Biochemist: The target is a bacterial PIN domain-containing protein: MILLDTHVLVWLTKGLDMLGAQARQLADEALGKNELAVSAITFWEVEMLIQRGRIDLMQSTTAWRQTLLDQGLMEMPIAGDLGIRASALSDFHRDPADRFITMTALHYSAQLVTADERILGWPGTLLRHDARQ

The starting minibinder is: QEFFLSGPESMGPFMINLAIRLFLSSVENGFFTLEELFAYVDEHMKDPSARERFKRKIREFARERAQ

A model of the two together, with the target as the first chain:
Amino acid sequence: MILLDTHVLVWLTKGLDMLGAQARQLADEALGKNELAVSAITFWEVEMLIQRGRIDLMQSTTAWRQTLLDQGLMEMPIAGDLGIRASALSDFHRDPADRFITMTALHYSAQLVTADERILGWPGTLLRHDARQ
Amino acid sequence: QEFFLSGPESMGPFMINLAIRLFLSSVENGFFTLEELFAYVDEHMKDPSARERFKRKIREFARERAQ
Repeated sequence: MILLDTHVLVWLTKGLDMLGAQARQLADEALGKNELAVSAITFWEVEMLIQRGRIDLMQSTTAWRQTLLDQGLMEMPIAGDLGIRASALSDFHRDPADRFITMTALHYSAQLVTADERILGWPGTLLRHDARQ
Repeated sequence: QEFFLSGPESMGPFMINLAIRLFLSSVENGFFTLEELFAYVDEHMKDPSARERFKRKIREFARERAQ
């Protein structure tokens, strides 16, 4: 399973060259096998970014999400136990969405694709791929 | 950040199909007319043959989704 953080999902769907060739290949292969996933928190984060003028999807977040799911993207749920464990992460920065996404990757033993230096440099045990490679 | 592809070869076959379906969804939700979407593709895709292949796929998908 390949888990994308929120920005990587947005970059990937827009075909932006910020993604490295290996990250693009990992994601494309995973989508074809129904092994590409995001946390449900990603859609909260996307809507927040739109409301603050940080990104534009050229459609509603609801329509965008529905198209992604119809094409085989997996949405991993946020259960209360996962929320407790996400809040309890040690040596991890405060961003709640990053905590939920990282804990989702840990829970499913997924490889997290991210360009966030704080996640890439986290001292905990996490399967991760630098999205820029 | 530009909203559009640097080049069609930068995306694999599953991601290209996903991108086309997202653009078509934006037309269906009233963010673009099809003509406006094609103008956007012309402005942001540099390879002419890639642009024509992309537009042809959009037309095919649009016809299949018509009632």

Where do they meet?

Structural biologist: The binder's first helix lies against target L12, T13, L31, W64 and L68, flanked by polar D28, Q59 and Q71. The binder's opening strand and loop follow target K14 to D17, while its F31 and F32 cover target M58. All structures and binding effects here are computed and would need experimental confirmation.

Biochemist: Characterise the mutant with L to S at binder position 18 and F to Y at 31.

Structural biologist: Predicted binding is impaired. L18 originally touches target L31, L68 and Q71, and F31 touches target M58 and Q59. The mutant cannot be placed reliably. Serine may leave a hydrophobic patch uncovered, but either substitution could be responsible.

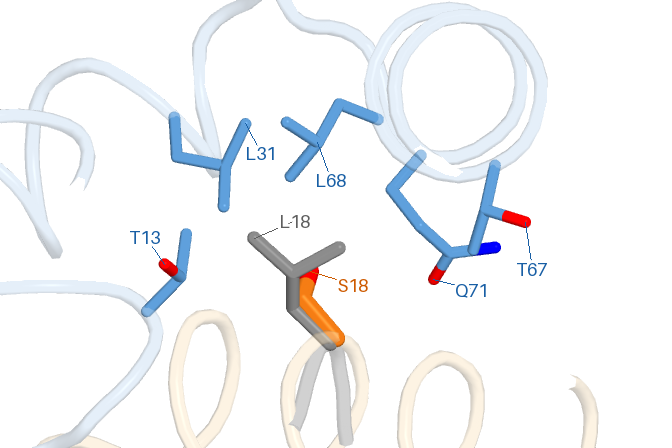
L to S at position 18, old side chain gray and new orange, with target L31, L68 and Q71 in blue. In every panel, a dashed line is a polar contact in that particular model; the text counts only contacts that most of the models share.

Biochemist: If the running best acquires F to W at position 3 and F to V at 4, which way does binding move?

Structural biologist: Probably nowhere; the prediction stays flat. W3 keeps target K14 and M58 and adds L16. V4 rests on target D17, where F4 only grazes the neighbouring residues. Extra contacts bring no evident benefit, so the starting design stays.

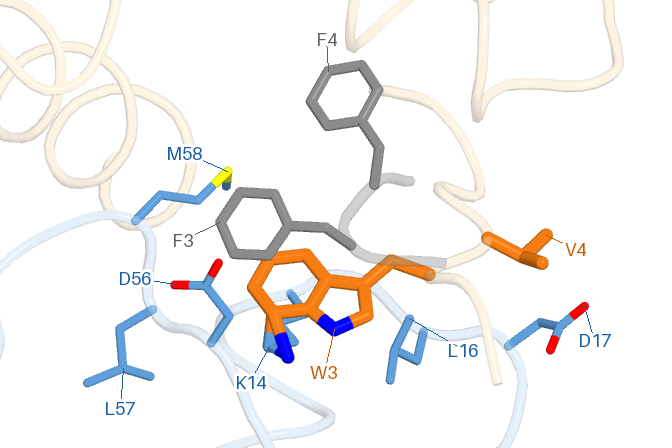
F to W at position 3 and F to V at 4, with target K14, L16, D17 and M58.

Biochemist: Is M to Y at position 11 with M to T at 15 an upgrade or a downgrade?

Structural biologist: A predicted upgrade, and both carry forward. Y11 touches target G15, as methionine does. T15 gives up target L31 but keeps L12 and the backbone hydrogen bond to D28, adding another bond to that aspartate. A hydroxyl suits a carboxylate, though its contribution is not isolated.

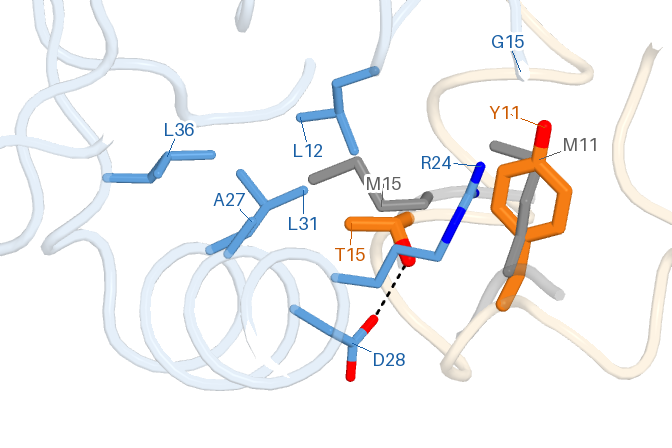
M to Y at position 11 and M to T at 15, with target L12, G15, D28 and L31.

Biochemist: Evaluate F to H at position 31: better binder, worse, or equivalent?

Structural biologist: Worse, as modelled. Histidine still touches target M58 and adds a hydrogen bond to its backbone, while binder F4 and S6 lose backbone bonds. Methionine may favor the more hydrophobic ring. F31 stays.

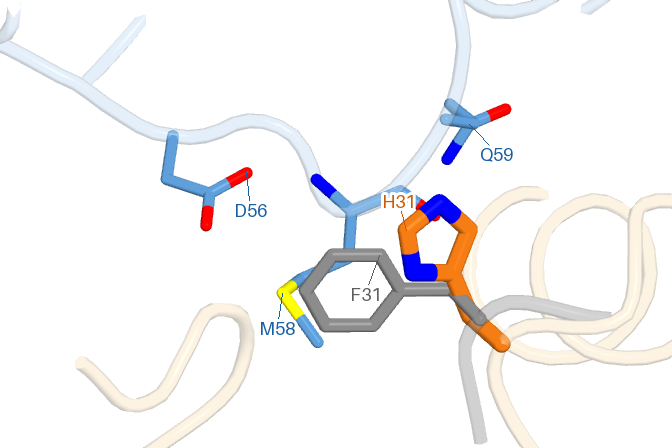
F to H at position 31, with target D56, M58 and Q59.

Biochemist: What consequence does L to G at position 5 have?

Structural biologist: Computed binding weakens. Leucine only brushes target K14 to L16. Glycine forms backbone bonds with target K14 and G15, but those from binder F4 to target D17 and binder S6 to target G15 disappear. Added flexibility may unsettle the loop.

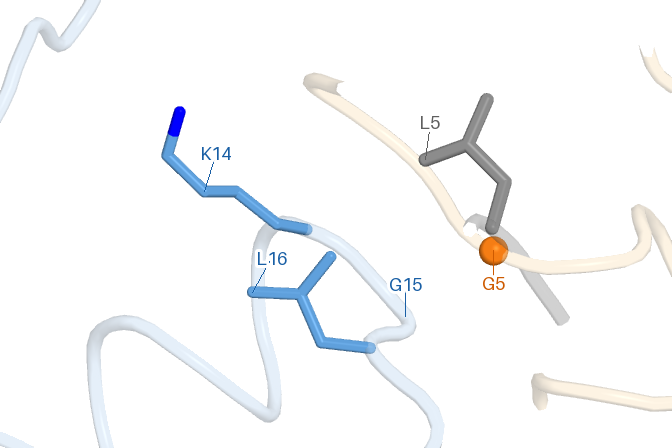
L to G at position 5, with target K14, G15 and L16.

Biochemist: Characterise S to Q at position 6 with F to E at 31.

Structural biologist: Binding is predicted to suffer. S6 hydrogen-bonds to target G15 and R24, whereas glutamine merely leans on G15 and D17. E31 touches target M58 and Q59, putting a charge where a ring covered methionine. Either could be costly.

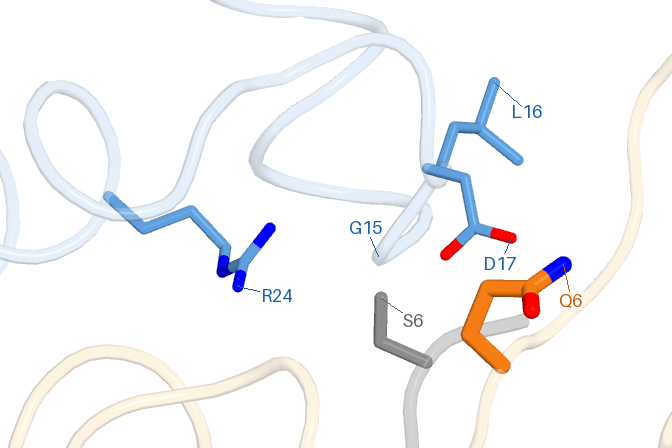
S to Q at position 6, with target G15, D17 and R24.

Biochemist: Suppose the running best acquires L to K at position 22. Where does binding go?

Structural biologist: Sharply downward, by prediction. L22 nestles against target T13 and T67, with a backbone bond to Q59. The mutant has no dependable bound arrangement, plausibly because burying a charge there is expensive.

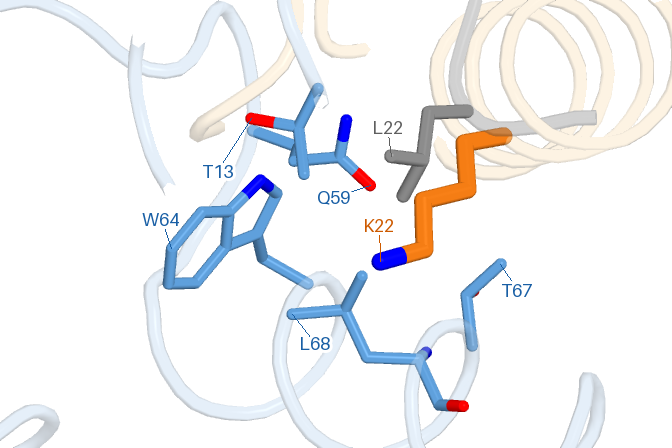
L to K at position 22, overlaid on the earlier pose, with target T13, Q59, W64 and T67.

Biochemist: Is Y to F at position 11 with F to I at 31 a step up or down?

Structural biologist: A predicted step down. Position 11 still touches target G15, and position 31 target M58, so the contacts do not explain it. The missing hydroxyl or isoleucine's different shape might matter.

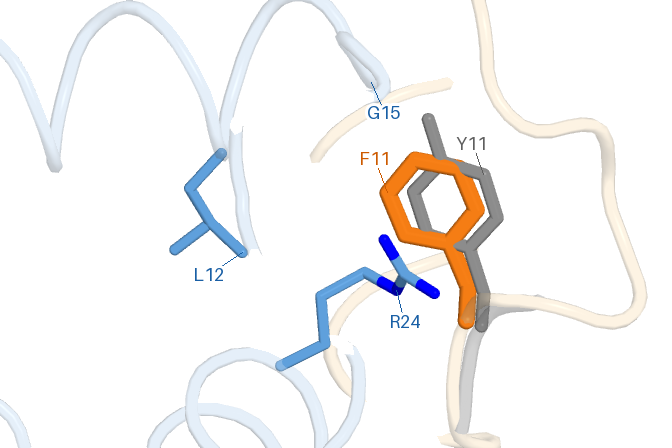
Y to F at position 11, with target L12, G15 and R24.

Biochemist: Evaluate S to Y at position 25 with N to G at 29.

Structural biologist: A far worse binder is expected. Tyrosine trades serine's hydrogen bond to target Q59 for contact with T67. Glycine loses asparagine's faint contact with target Q59 and A63, and may also destabilise the helix. Neither is kept.

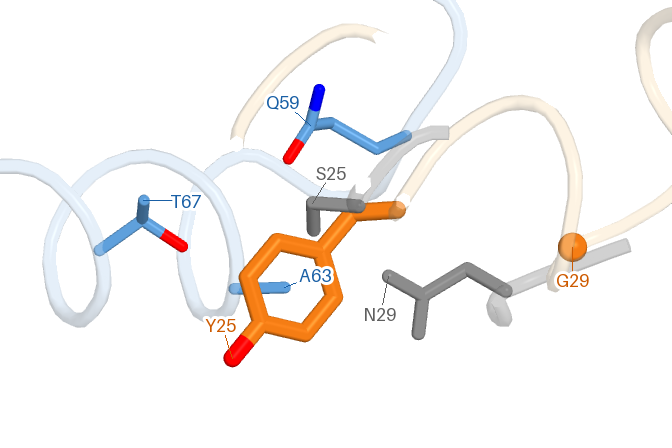
S to Y at position 25 and N to G at 29, with target Q59, A63 and T67.

Biochemist: What does R to M at position 21 do?

Structural biologist: Modelled binding becomes weaker. Both side chains lie against target Q71, but binder F4 loses its backbone bond to target D17, and binder F23 leaves target M58. Arginine may better suit this polar edge.

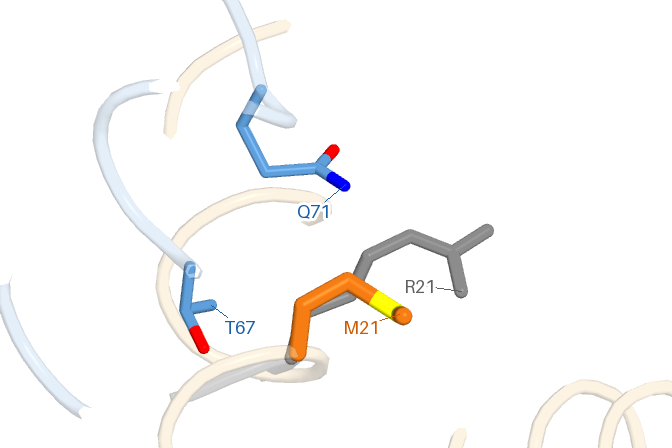
R to M at position 21, with target T67 and Q71.

Biochemist: Characterise the outcome of F to H at position 14.

Structural biologist: Improved predicted binding, giving a new running best. Histidine preserves the backbone bond to target D28 and contacts with D28, L31 and G32. A polar ring may suit that acidic neighbour, but the local contacts do not settle it. Elsewhere, binder F4 switches its backbone bond from target D17 to G15.

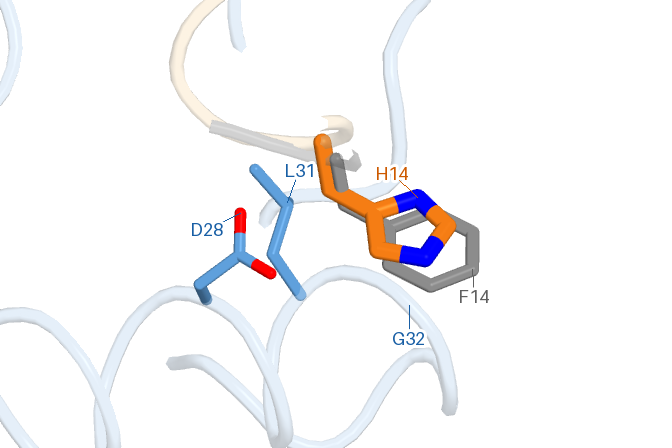
F to H at position 14, with target D28, L31 and G32.

Biochemist: With F to D at position 3 and A to I at 19, which way would binding move?

Structural biologist: Upward in the prediction, and both are kept. D3 relinquishes phenylalanine's packing against target K14 and M58, while binder F4 takes up M58. I19 sits against target T13, which alanine scarcely reaches. Filling that space may help, though the substitutions are not separated.

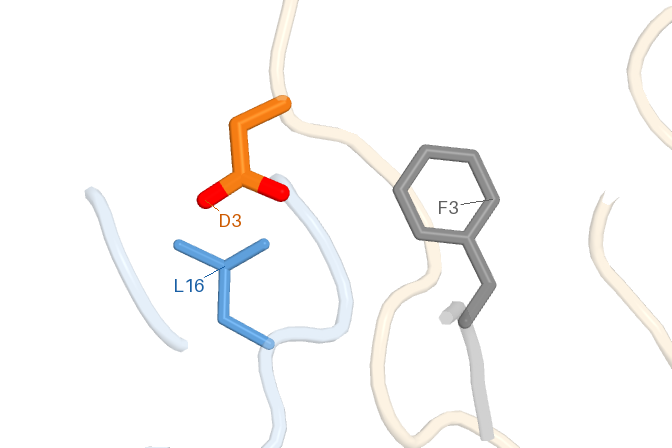
F to D at position 3, the old binder overlaid on the new pose, with target L16.

Biochemist: Does H to F at position 14 with F to M at 32 count as an upgrade or a downgrade?

Structural biologist: Essentially a lateral move, as computed, so neither is adopted. F14 keeps target D28, L31 and G32, while M32 largely withdraws from target M58. Histidine's earlier advantage may depend on context or be masked here.

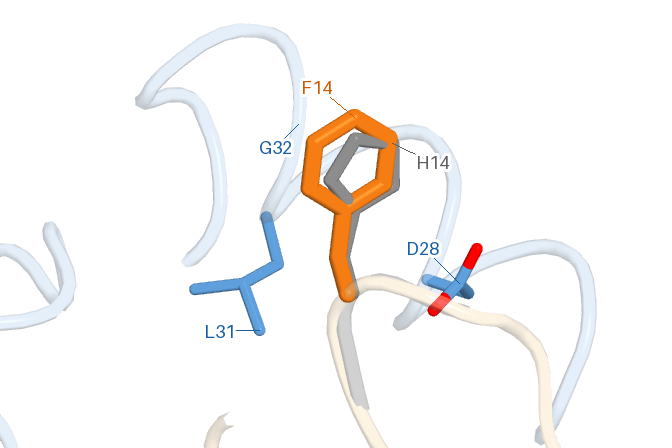
H to F at position 14, with target D28, L31 and G32.

Biochemist: Evaluate P to V at position 8: better, worse, or equivalent?

Structural biologist: A better predicted binder, and the new running best. Proline only skims target G15, whereas valine makes a backbone hydrogen bond with it. Valine has the amide hydrogen that proline lacks, a plausible explanation. Binder S6 also settles against target D17.

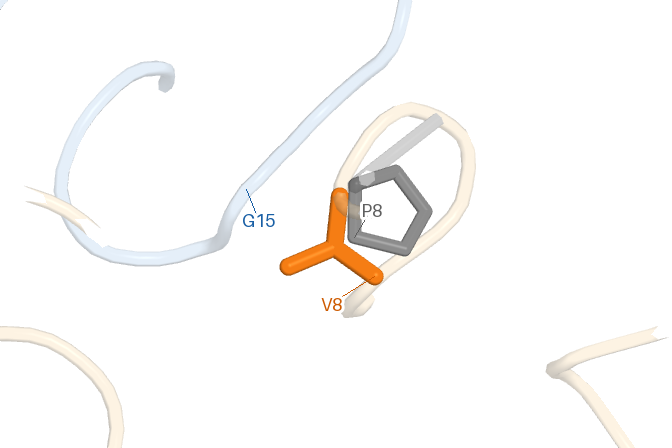
P to V at position 8, with target G15.

Biochemist: What follows from G to S at position 7 with F to M at 32?

Structural biologist: Binding is expected to weaken. Serine keeps glycine's backbone bond to target G15 and touches D17, but loses the bond to R24. M32 lets go of target M58. Since M32 also appears in a neutral mutant, suspicion leans toward position 7, without proof.

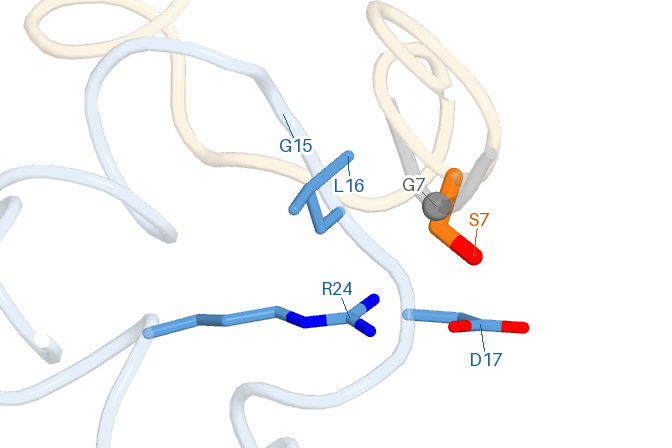
G to S at position 7, with target G15, D17 and R24.

Biochemist: Characterise N to L at position 29.

Structural biologist: Predicted binding is essentially unchanged, and N29 stays. Both residues hardly reach target A63, so extra hydrophobicity probably has little to work against.

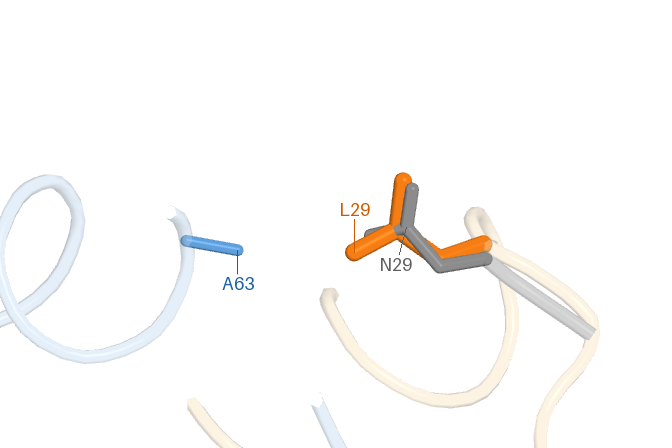
N to L at position 29, with target A63.

Biochemist: If the running best takes G to H at position 12 and P to N at 13, where does binding head?

Structural biologist: Steeply downward, the prediction says, with no trustworthy placement. Both original residues only graze target D28, so their role may be structural: glycine and proline could shape the turn into the helix.

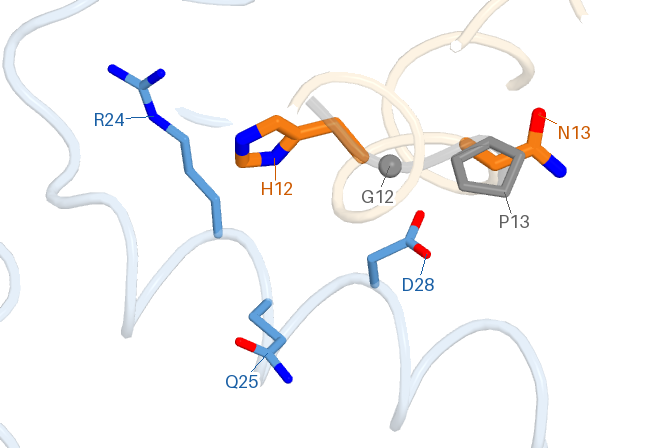
G to H at position 12 and P to N at 13, overlaid on the earlier pose, with target R24, Q25 and D28.

Biochemist: Is G to R at position 7 with V to H at 8 an upgrade or a downgrade?

Structural biologist: A large predicted downgrade. Arginine gains a salt bridge to target D17, but glycine's bonds to target G15 and R24 vanish, as does valine's to G15. Histidine finds no lasting contact. The charge pair apparently cannot replace that backbone pairing.

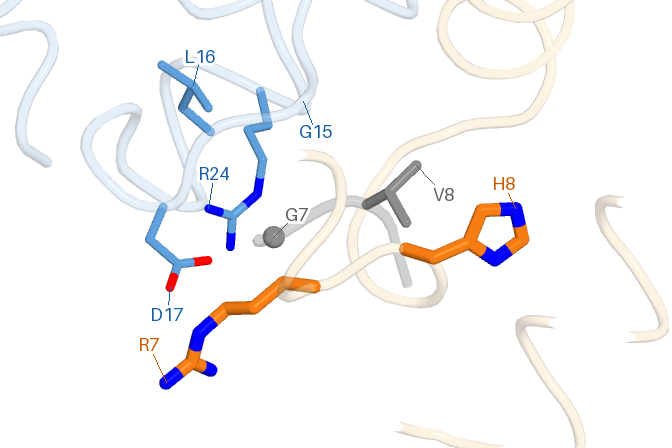
G to R at position 7 and V to H at 8, with target G15, D17 and R24.

Biochemist: What consequence does H to E at position 14 have?

Structural biologist: Essentially none for computed binding, so H14 stays. Glutamate loses histidine's additional hydrogen bond to target D28 but retains the backbone bond and contacts with D28, L31 and G32. Those shared contacts may matter more than charge.

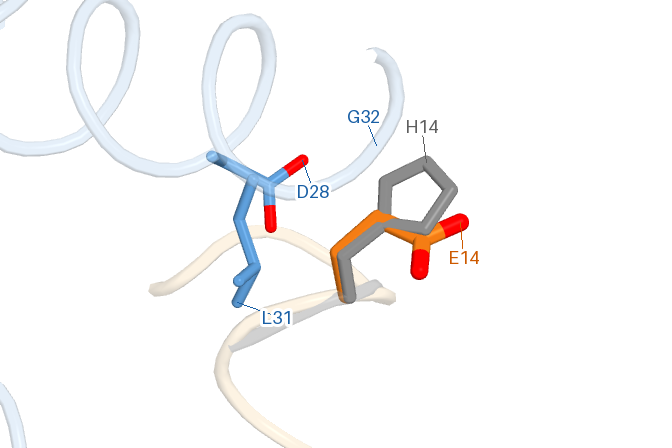
H to E at position 14, with target D28, L31 and G32.

Biochemist: Which design is best overall?

Structural biologist: This one: QEDFLSGVESYGPHTINLIIRLFLSSVENGFFTLEELFAYVDEHMKDPSARERFKRKIREFARERAQ

It carries F to D at position 3, P to V at 8, M to Y at 11, F to H at 14, M to T at 15 and A to I at 19. Its predicted binding is far better than the start's, with a confidently modelled interface.

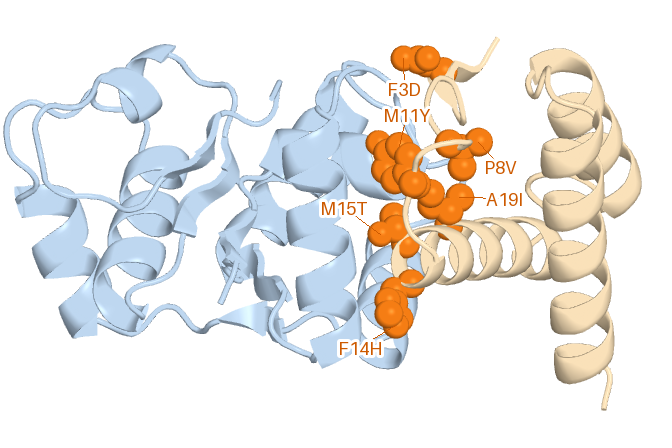
The final complex, target pale blue and binder pale orange, with side chains that differ from the start as orange spheres.

Biochemist: What does this target want from a binder?

Structural biologist: The predictions favor a hydrophobic helix face, with binder L18 against target L31 and L68, binder I19 against target T13, and binder L22 against target T13, W64, T67 and L68. Polar partners flank it: binder H14 and T15 bond to target D28, the small S25 and S26 bond to target Q59, and R21 lies beside target Q71. Phenylalanine at binder position 31, over target M58, outperforms every mutant that replaces it.

They also favor a loop whose backbone, at binder positions 5 to 8, pairs with target K14 and G15, with small S6 and G7, valine rather than proline at 8, and Y11 packed alongside. Binder positions 3, 14 and 29 tolerate some variety. The predictions disfavor lysine at 22 and glycine at 5 and, judging from paired substitutions, serine at 18, bulk at 7 or 25, and replacing G12 and P13.